# Designing a minibinder against a bacterial nucleotidyltransferase

The chemical problem at this site is to cover a greasy patch hemmed in by charged and polar side chains. The target, a bacterial nucleotidyltransferase, presents a helix on which leucine, tyrosine and valine lie among arginines, a lysine and acidic residues. A binder has to bury the first group while accommodating the second. All structures and outcomes here are computed predictions, not laboratory measurements.

Target sequence: MFPKSSDTITRVLARYEKVNFAYLFGSSAGFDAAHARDVDVAVYLNERDRKARNDIKLELYVALSRSLNTNEVDILVLNDAENLILLHEIVLNGIVLLDRDLDFRLHFEQRILHSAIDFRENRRAMMGI

Starting binder, 91 residues: RIRRFEIEKGGKKFRAKPEPDDDGKEVDVSVYLDDDGDLVVRVYTYEDLSEDEKKRIAKELKKEYPGAFIVFAEDNGDEFRISAYDIDADQ

Predicted structure:
Amino acid sequence: MFPKSSDTITRVLARYEKVNFAYLFGSSAGFDAAHARDVDVAVYLNERDRKARNDIKLELYVALSRSLNTNEVDILVLNDAENLILLHEIVLNGIVLLDRDLDFRLHFEQRILHSAIDFRENRRAMMGI
Amino acid sequence: RIRRFEIEKGGKKFRAKPEPDDDGKEVDVSVYLDDDGDLVVRVYTYEDLSEDEKKRIAKELKKEYPGAFIVFAEDNGDEFRISAYDIDADQ
């Protein structure tokens, strides 16, 4: 079930040269895939202009929704993501679907992991742990 | 009713606007054929749309483009939200 969907997702993403790397995350990447209804994909785009990234996000949504025959598609554009908890989960637990520039992705992951460590220490201090 | 649409499969884009009495919100509608030859209707707006507004717009567009895949893109400056509306799923 997971392997079939991830192959389809990867094939769709691969058609878009500006997709530098991508992860499958959320419940469709976890242990309870049989109950997952959402397709959660995170992408990093080689596009500096935010409005152009929005256009790519829309194209990806339509392509994935049509290819998978489902409207339950969530696309996170990592370039614009600000939720550090979610980014940490994606980097640690996500499945890498596509990777066009390994060194760049590893640098991205290193930045996220460093900020997640700082966030965890702040949260413990705030909660008196 | 003013009919404007976009055909992206090698064609030119045309903008469509809702009628003035469609709750007053402006949307840009583009229409194209996907690789399988099915119609896709994209509804762009710079305002947030309620679920009732999306239902109404989708119903009107489905009358004009039967069988089309209707997708909404809402750009309020802070967020770019995308959703599809399947009228048949509500039946």

In the starting model, the binder's sheet lies across the helix. Binder V40, F69, V71 and I82 together cover target L58, Y61 and V62, while binder D34, D35 and D38 pair with target R15 and R66. Each round is compared with the parent, the best design so far. Substituted residues always belong to the binder, and the partners they touch belong to the target.

## Round 1

I82->F replaces a fifth-strand residue that rests against target K57, L58 and Y61. The predicted effect is strongly negative. The variant cannot be placed reliably on the target, perhaps because a rigid ring is too large for the space that isoleucine fills.

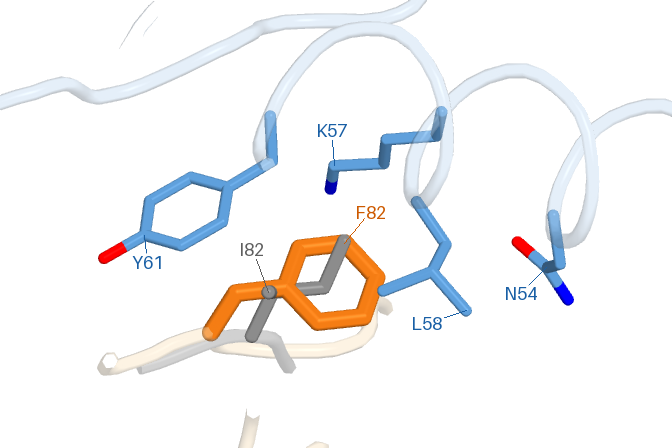
I82->F is shown with target N54, K57, L58 and Y61, with the old side chain gray, the new one orange and target residues blue. These views use one predicted model apiece and draw its polar contacts as dashes; a bond that most other predictions lack is treated as absent in the text.

## Round 2

In Y32->L + D38->R + F80->Y, the old Y32 grazes target V62, D38 forms a salt bridge with R66, and F80 lies against N54 and L58 with a backbone hydrogen bond to K57. The predicted effect is positive, and this becomes the parent.

The pose shifts. L32 brushes target L58, R38 lies along R66 despite their like charges, and Y80 keeps N54 and K57. Binder D35 gains a hydrogen bond to target Y16 and binder F69 reaches Y61, while binder Y44 leaves L58. Tyrosine may suit the polar edge near N54, but no single substitution can take the credit.

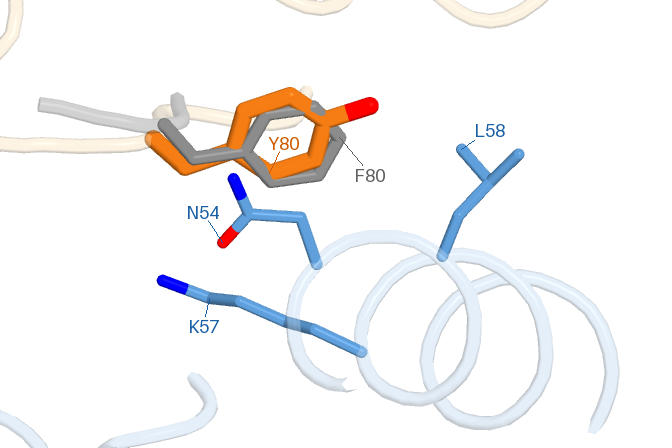
F80->Y is shown with target N54, K57 and L58.

## Round 3

R42->P + Y80->L + S83->K alters three strand positions. R42 pairs with target D55 and touches L58, Y80 meets N54 and K57, and S83 skims Y61. Here the predicted effect is negative.

P42 keeps L58 but loses the salt bridge, L80 retains both partners, and K83 bonds to target E72 and the N71 backbone. The contacts to Y16 and Y61 gained in round 2 disappear. Proline lacks a backbone NH and may disturb the sheet enough to outweigh the new pairing.

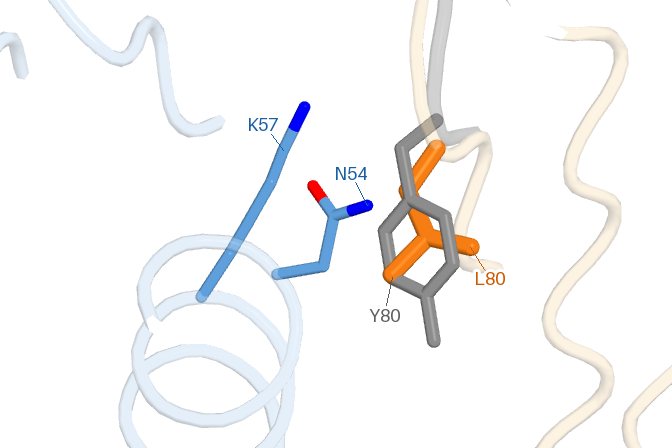
Y80->L is shown with target N54 and K57.

## Round 4

R38->Q + L39->F + F69->L centers on target R66. R38 lies against it, L39 makes a backbone hydrogen bond to it, and F69 spans Y61, V62, S65 and R66. The predicted effect is negative by a wide margin.

Q38 hardly reaches R66, F39 has no stable partner, and L69 keeps only V62. Binder D35 also releases target R15 and Y16. This end of the interface appears to loosen as a whole.

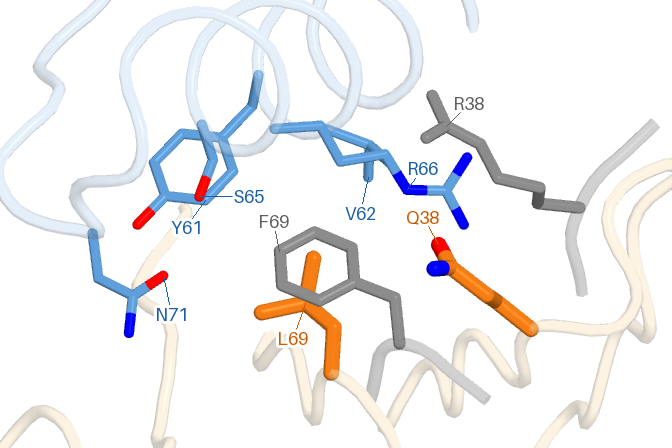
F69->L and R38->Q are shown with target Y61, V62, S65, R66 and N71.

## Round 5

F69->R + S83->Q + D90->N changes the ring covering target Y61, V62, S65 and R66, a serine skimming Y61, and a loop aspartate with no regular partner. Together they have a strongly negative predicted effect. No dependable binding mode emerges, so there are no contacts to show which change is responsible.

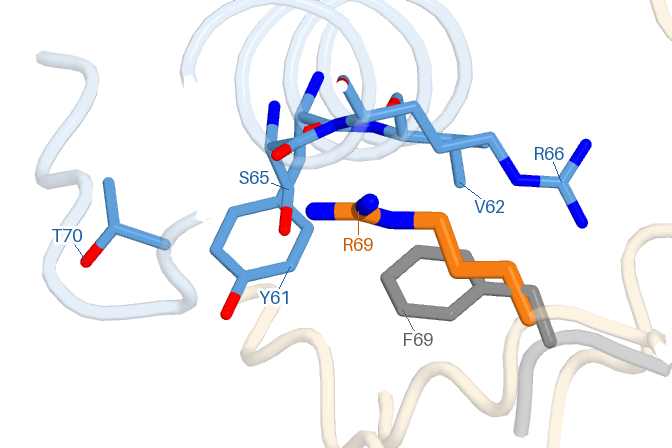
F69->R, laid onto the parent's pose, is shown with target Y61, V62, S65, R66 and T70.

## Round 6

Before L39->F + S83->E + D88->N, the L39 backbone bonds to target R66, while S83 and D88 only graze Y61 and N69, respectively. The predicted effect comes out negative.

F39 loses the hydrogen bond, E83 remains marginal, and N88 has no lasting contact. As in round 4, binder D35 lets go of target R15 and Y16. Both rounds include L39->F, suggesting that the ring displaces the nearby loop, though it is never tested alone.

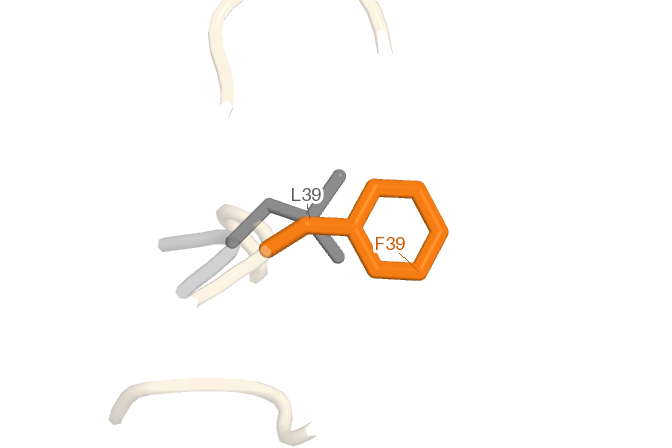
L39->F is shown with no target residue close enough to be drawn.

## Round 7

F69->I + D75->F + Y80->F touches both ends of the helix. F69 covers target Y61, V62, S65 and R66, D75 brushes N54, and Y80 meets N54 and K57. The predicted effect is sharply negative, and the pose becomes uncertain. Shorter reach at 69 or lost polarity near N54 could each contribute.

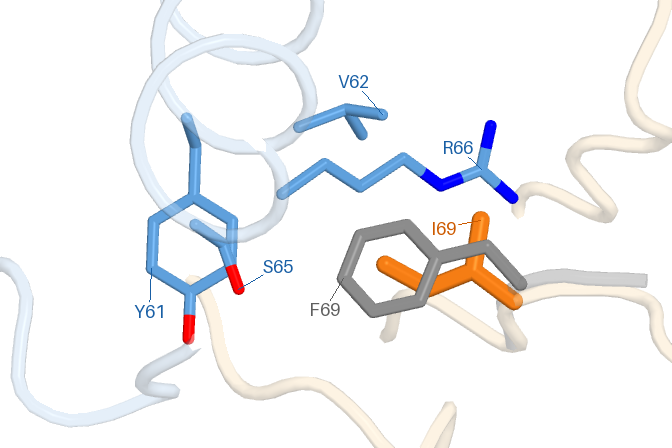
F69->I is shown with target Y61, V62, S65 and R66.

## Round 8

D36->A removes a loop charge that has no consistent target partner. The predicted effect is neutral, and the parent stays. A36 is equally unengaged, which probably explains the tolerance, although binder I87 picks up target N69.

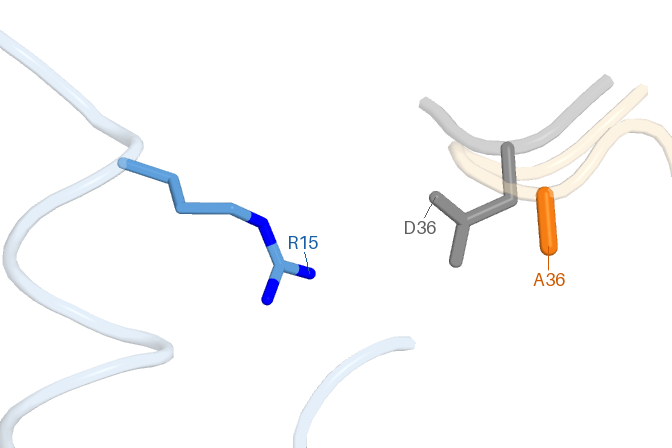
D36->A is shown with target R15.

## Round 9

E79->W replaces a loop glutamate in glancing contact with target R50. This has a negative predicted effect. W79 engages R50 no more closely, and binder D35 loses its salt bridge to target R15. The swap may sacrifice a loose charge attraction without burying the ring.

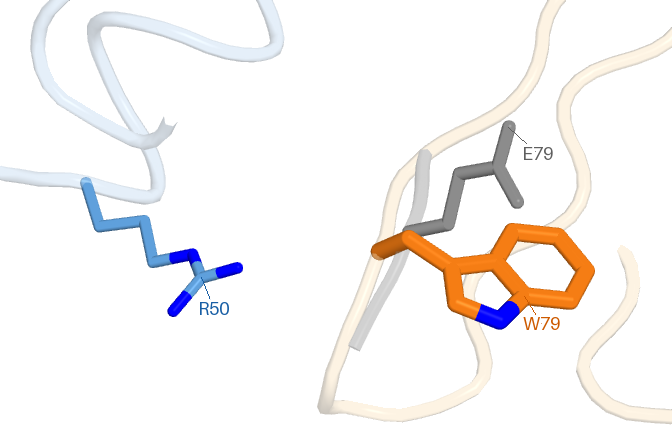
E79->W is shown with target R50.

## Round 10

F69->R alone replaces the ring lying across target Y61, V62, S65 and R66. The predicted effect is positive, and the variant takes over as parent.

R69 hydrogen bonds to target S65 and N71, despite the like charge of R66 nearby. Binder I87 gains contact with target N69 and a backbone hydrogen bond to N71. Arginine's long reach and hydrogen bond donors seem to suit this polar end of the helix. The result in round 5 therefore points to S83->Q, D90->N or their interplay with the arginine.

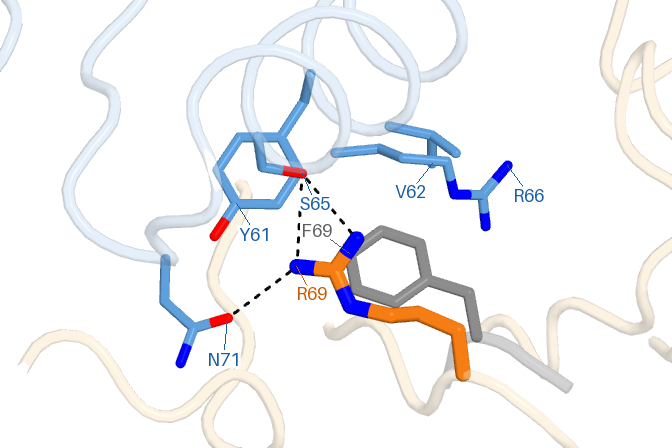
F69->R is shown with target Y61, V62, S65, R66 and N71.

## Round 11

D34->S + D35->Y + D75->T removes three aspartates, all now in light contact: D34 with target V62, D35 with R15 and Y16, and D75 with N54. The predicted effect is strongly negative, with no credible placement. These acids may support the fold or complement the target's positive charges at a distance.

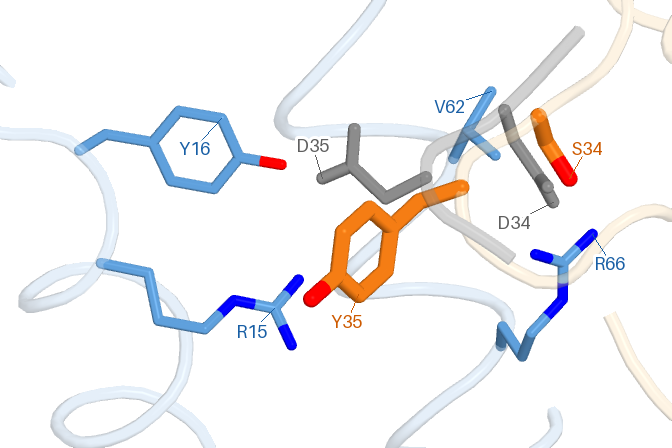
D35->Y and D34->S, laid onto the parent's pose, are shown with target R15, Y16, V62 and R66.

## Round 12

In Y80->N + D88->T + A89->Q, Y80 holds target N54 and K57, D88 grazes N69, and A89 grazes R37 and N69. The result is a large negative predicted effect and an unreliable pose. Losing the ring at 80 is a plausible cause, but the loop changes may also matter.

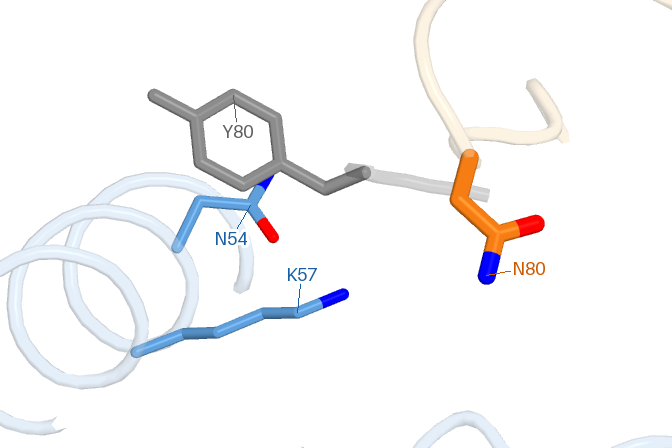
Y80->N is shown with target N54 and K57.

## Round 13

D34->E + A84->V + Y85->F makes three chemically modest changes. A84 nestles against target Y61 and bonds to it through the backbone, while D34 and Y85 skim V62 and N71, respectively. The predicted effect is heavily negative. The complex is no longer well defined, possibly because branched valine crowds Y61.

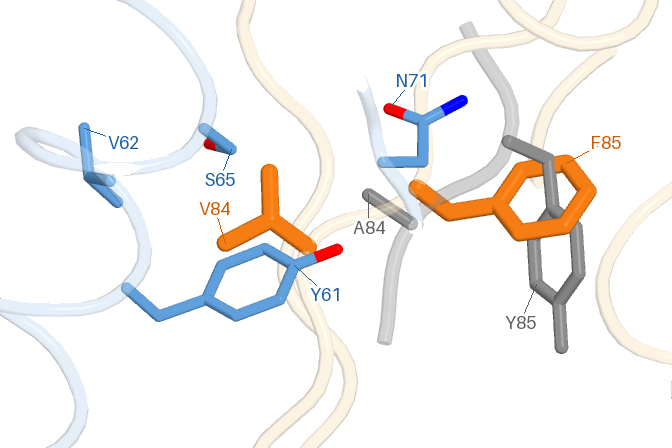
A84->V and Y85->F, laid onto the parent's pose, are shown with target Y61, V62, S65 and N71.

## Round 14

With D75->W + G77->R + I87->T, the old D75 brushes target N54, and the G77 backbone bonds to R50. I87 sits against S65, N69, T70 and N71, with a backbone bond to N71. The predicted effect is markedly negative, and no trustworthy pose remains. Arginine could strain the glycine loop or repel R50, and threonine offers less nonpolar surface than isoleucine.

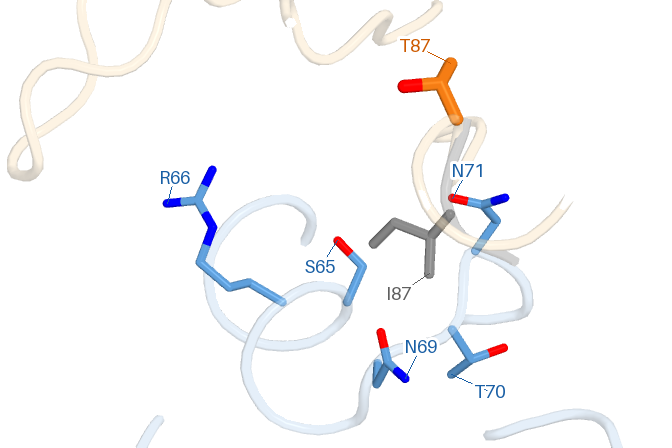
I87->T, laid onto the parent's pose, is shown with target S65, R66, N69, T70 and N71.

## Round 15

R1->S + R3->K + A84->P changes two N-terminal arginines without steady partners and the alanine bonded to target Y61. For this set, the predicted effect is strongly negative. The placement is uncertain, and suspicion falls on position 84, the only one engaged with the target.

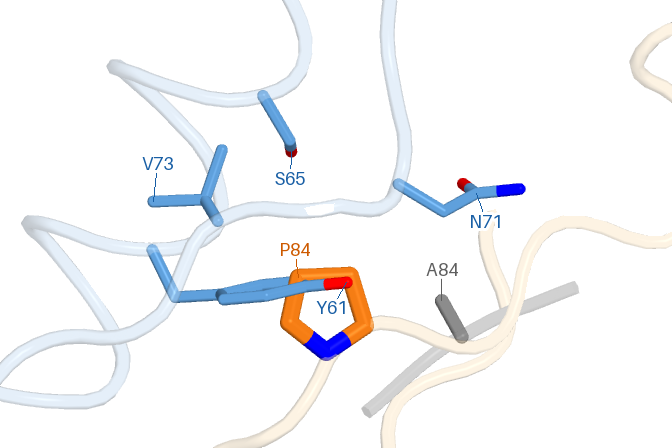
A84->P, laid onto the parent's pose, is shown with target Y61, S65, N71 and V73.

## Round 16

A84->P alone alters the residue whose side chain and backbone both meet target Y61. The predicted effect is again strongly negative, with no reliable pose, so proline is enough to account for round 15. Its ring removes the backbone NH and constrains the loop, which probably disrupts the fit against Y61.

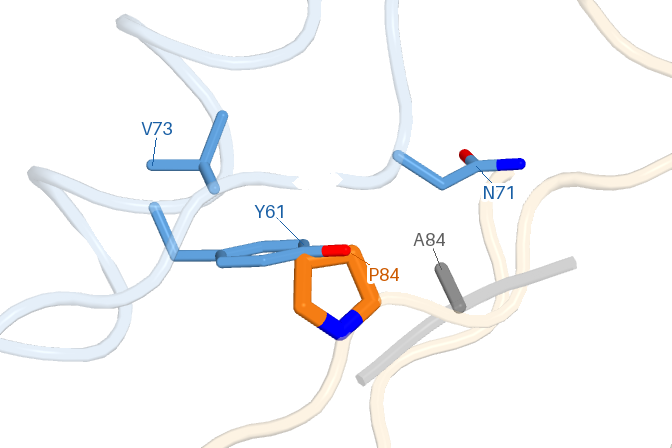
A84->P, laid onto the parent's pose, is shown with target Y61, N71 and V73.

## Round 17

Y80->Q replaces the ring that touches target N54 and bonds through its backbone to K57. A large negative predicted effect follows.

Q80 keeps both contacts, and binder A84 gains target N71. However, binder V71 loses target L58, and binder I87 loses N69 and T70. The ring may help set the sheet's position on the helix, a role that the local contacts do not reveal.

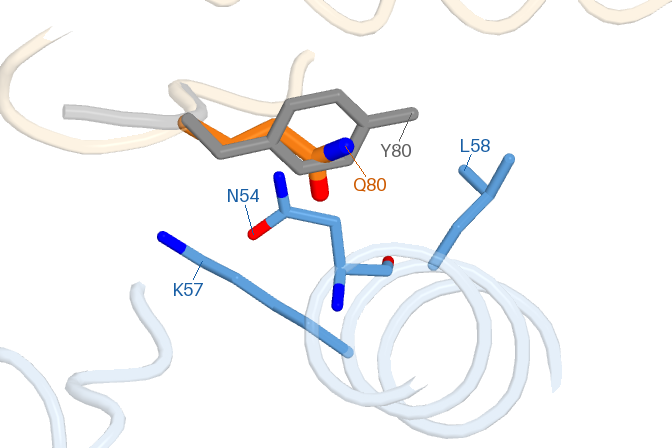
Y80->Q is shown with target N54, K57 and L58.

## What the target asks of a binder

The best design is the round 10 variant, carrying Y32->L + D38->R + F69->R + F80->Y. It is predicted to be far better than the start and has a confidently modelled interface.

Final sequence: RIRRFEIEKGGKKFRAKPEPDDDGKEVDVSVLLDDDGRLVVRVYTYEDLSEDEKKRIAKELKKEYPGARIVFAEDNGDEYRISAYDIDADQ

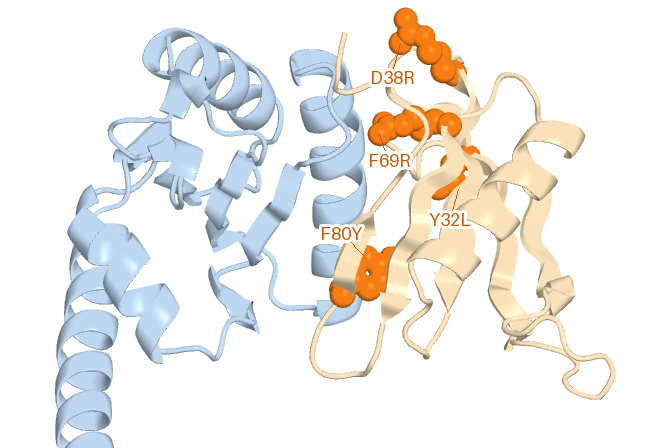
The final complex has the target in pale blue, the binder in pale orange and the side chains that differ from the start as orange spheres.

The predictions favor a compact aliphatic center, with binder V40, V71 and I82 covering target L58, Y61 and V62, joined by the stem of binder R42. A small alanine at binder 84 fits against target Y61 and keeps its backbone available for bonding.

At one end, they favor tyrosine at binder 80 beside target N54 and K57, and retaining binder G77, whose backbone bonds to target R50. At the other, they favor arginine at binder 69 to reach target S65 and N71, with binder I87 against the adjoining loop. Like charge near target R66 is tolerated.

The clearest things to avoid, each tested alone, are phenylalanine at binder 82, proline at 84, glutamine at 80 and, less severely, tryptophan at 79. Phenylalanine at 39, proline at 42 and wholesale removal of the peripheral aspartates also look unfavorable, though that evidence comes only from combined substitutions.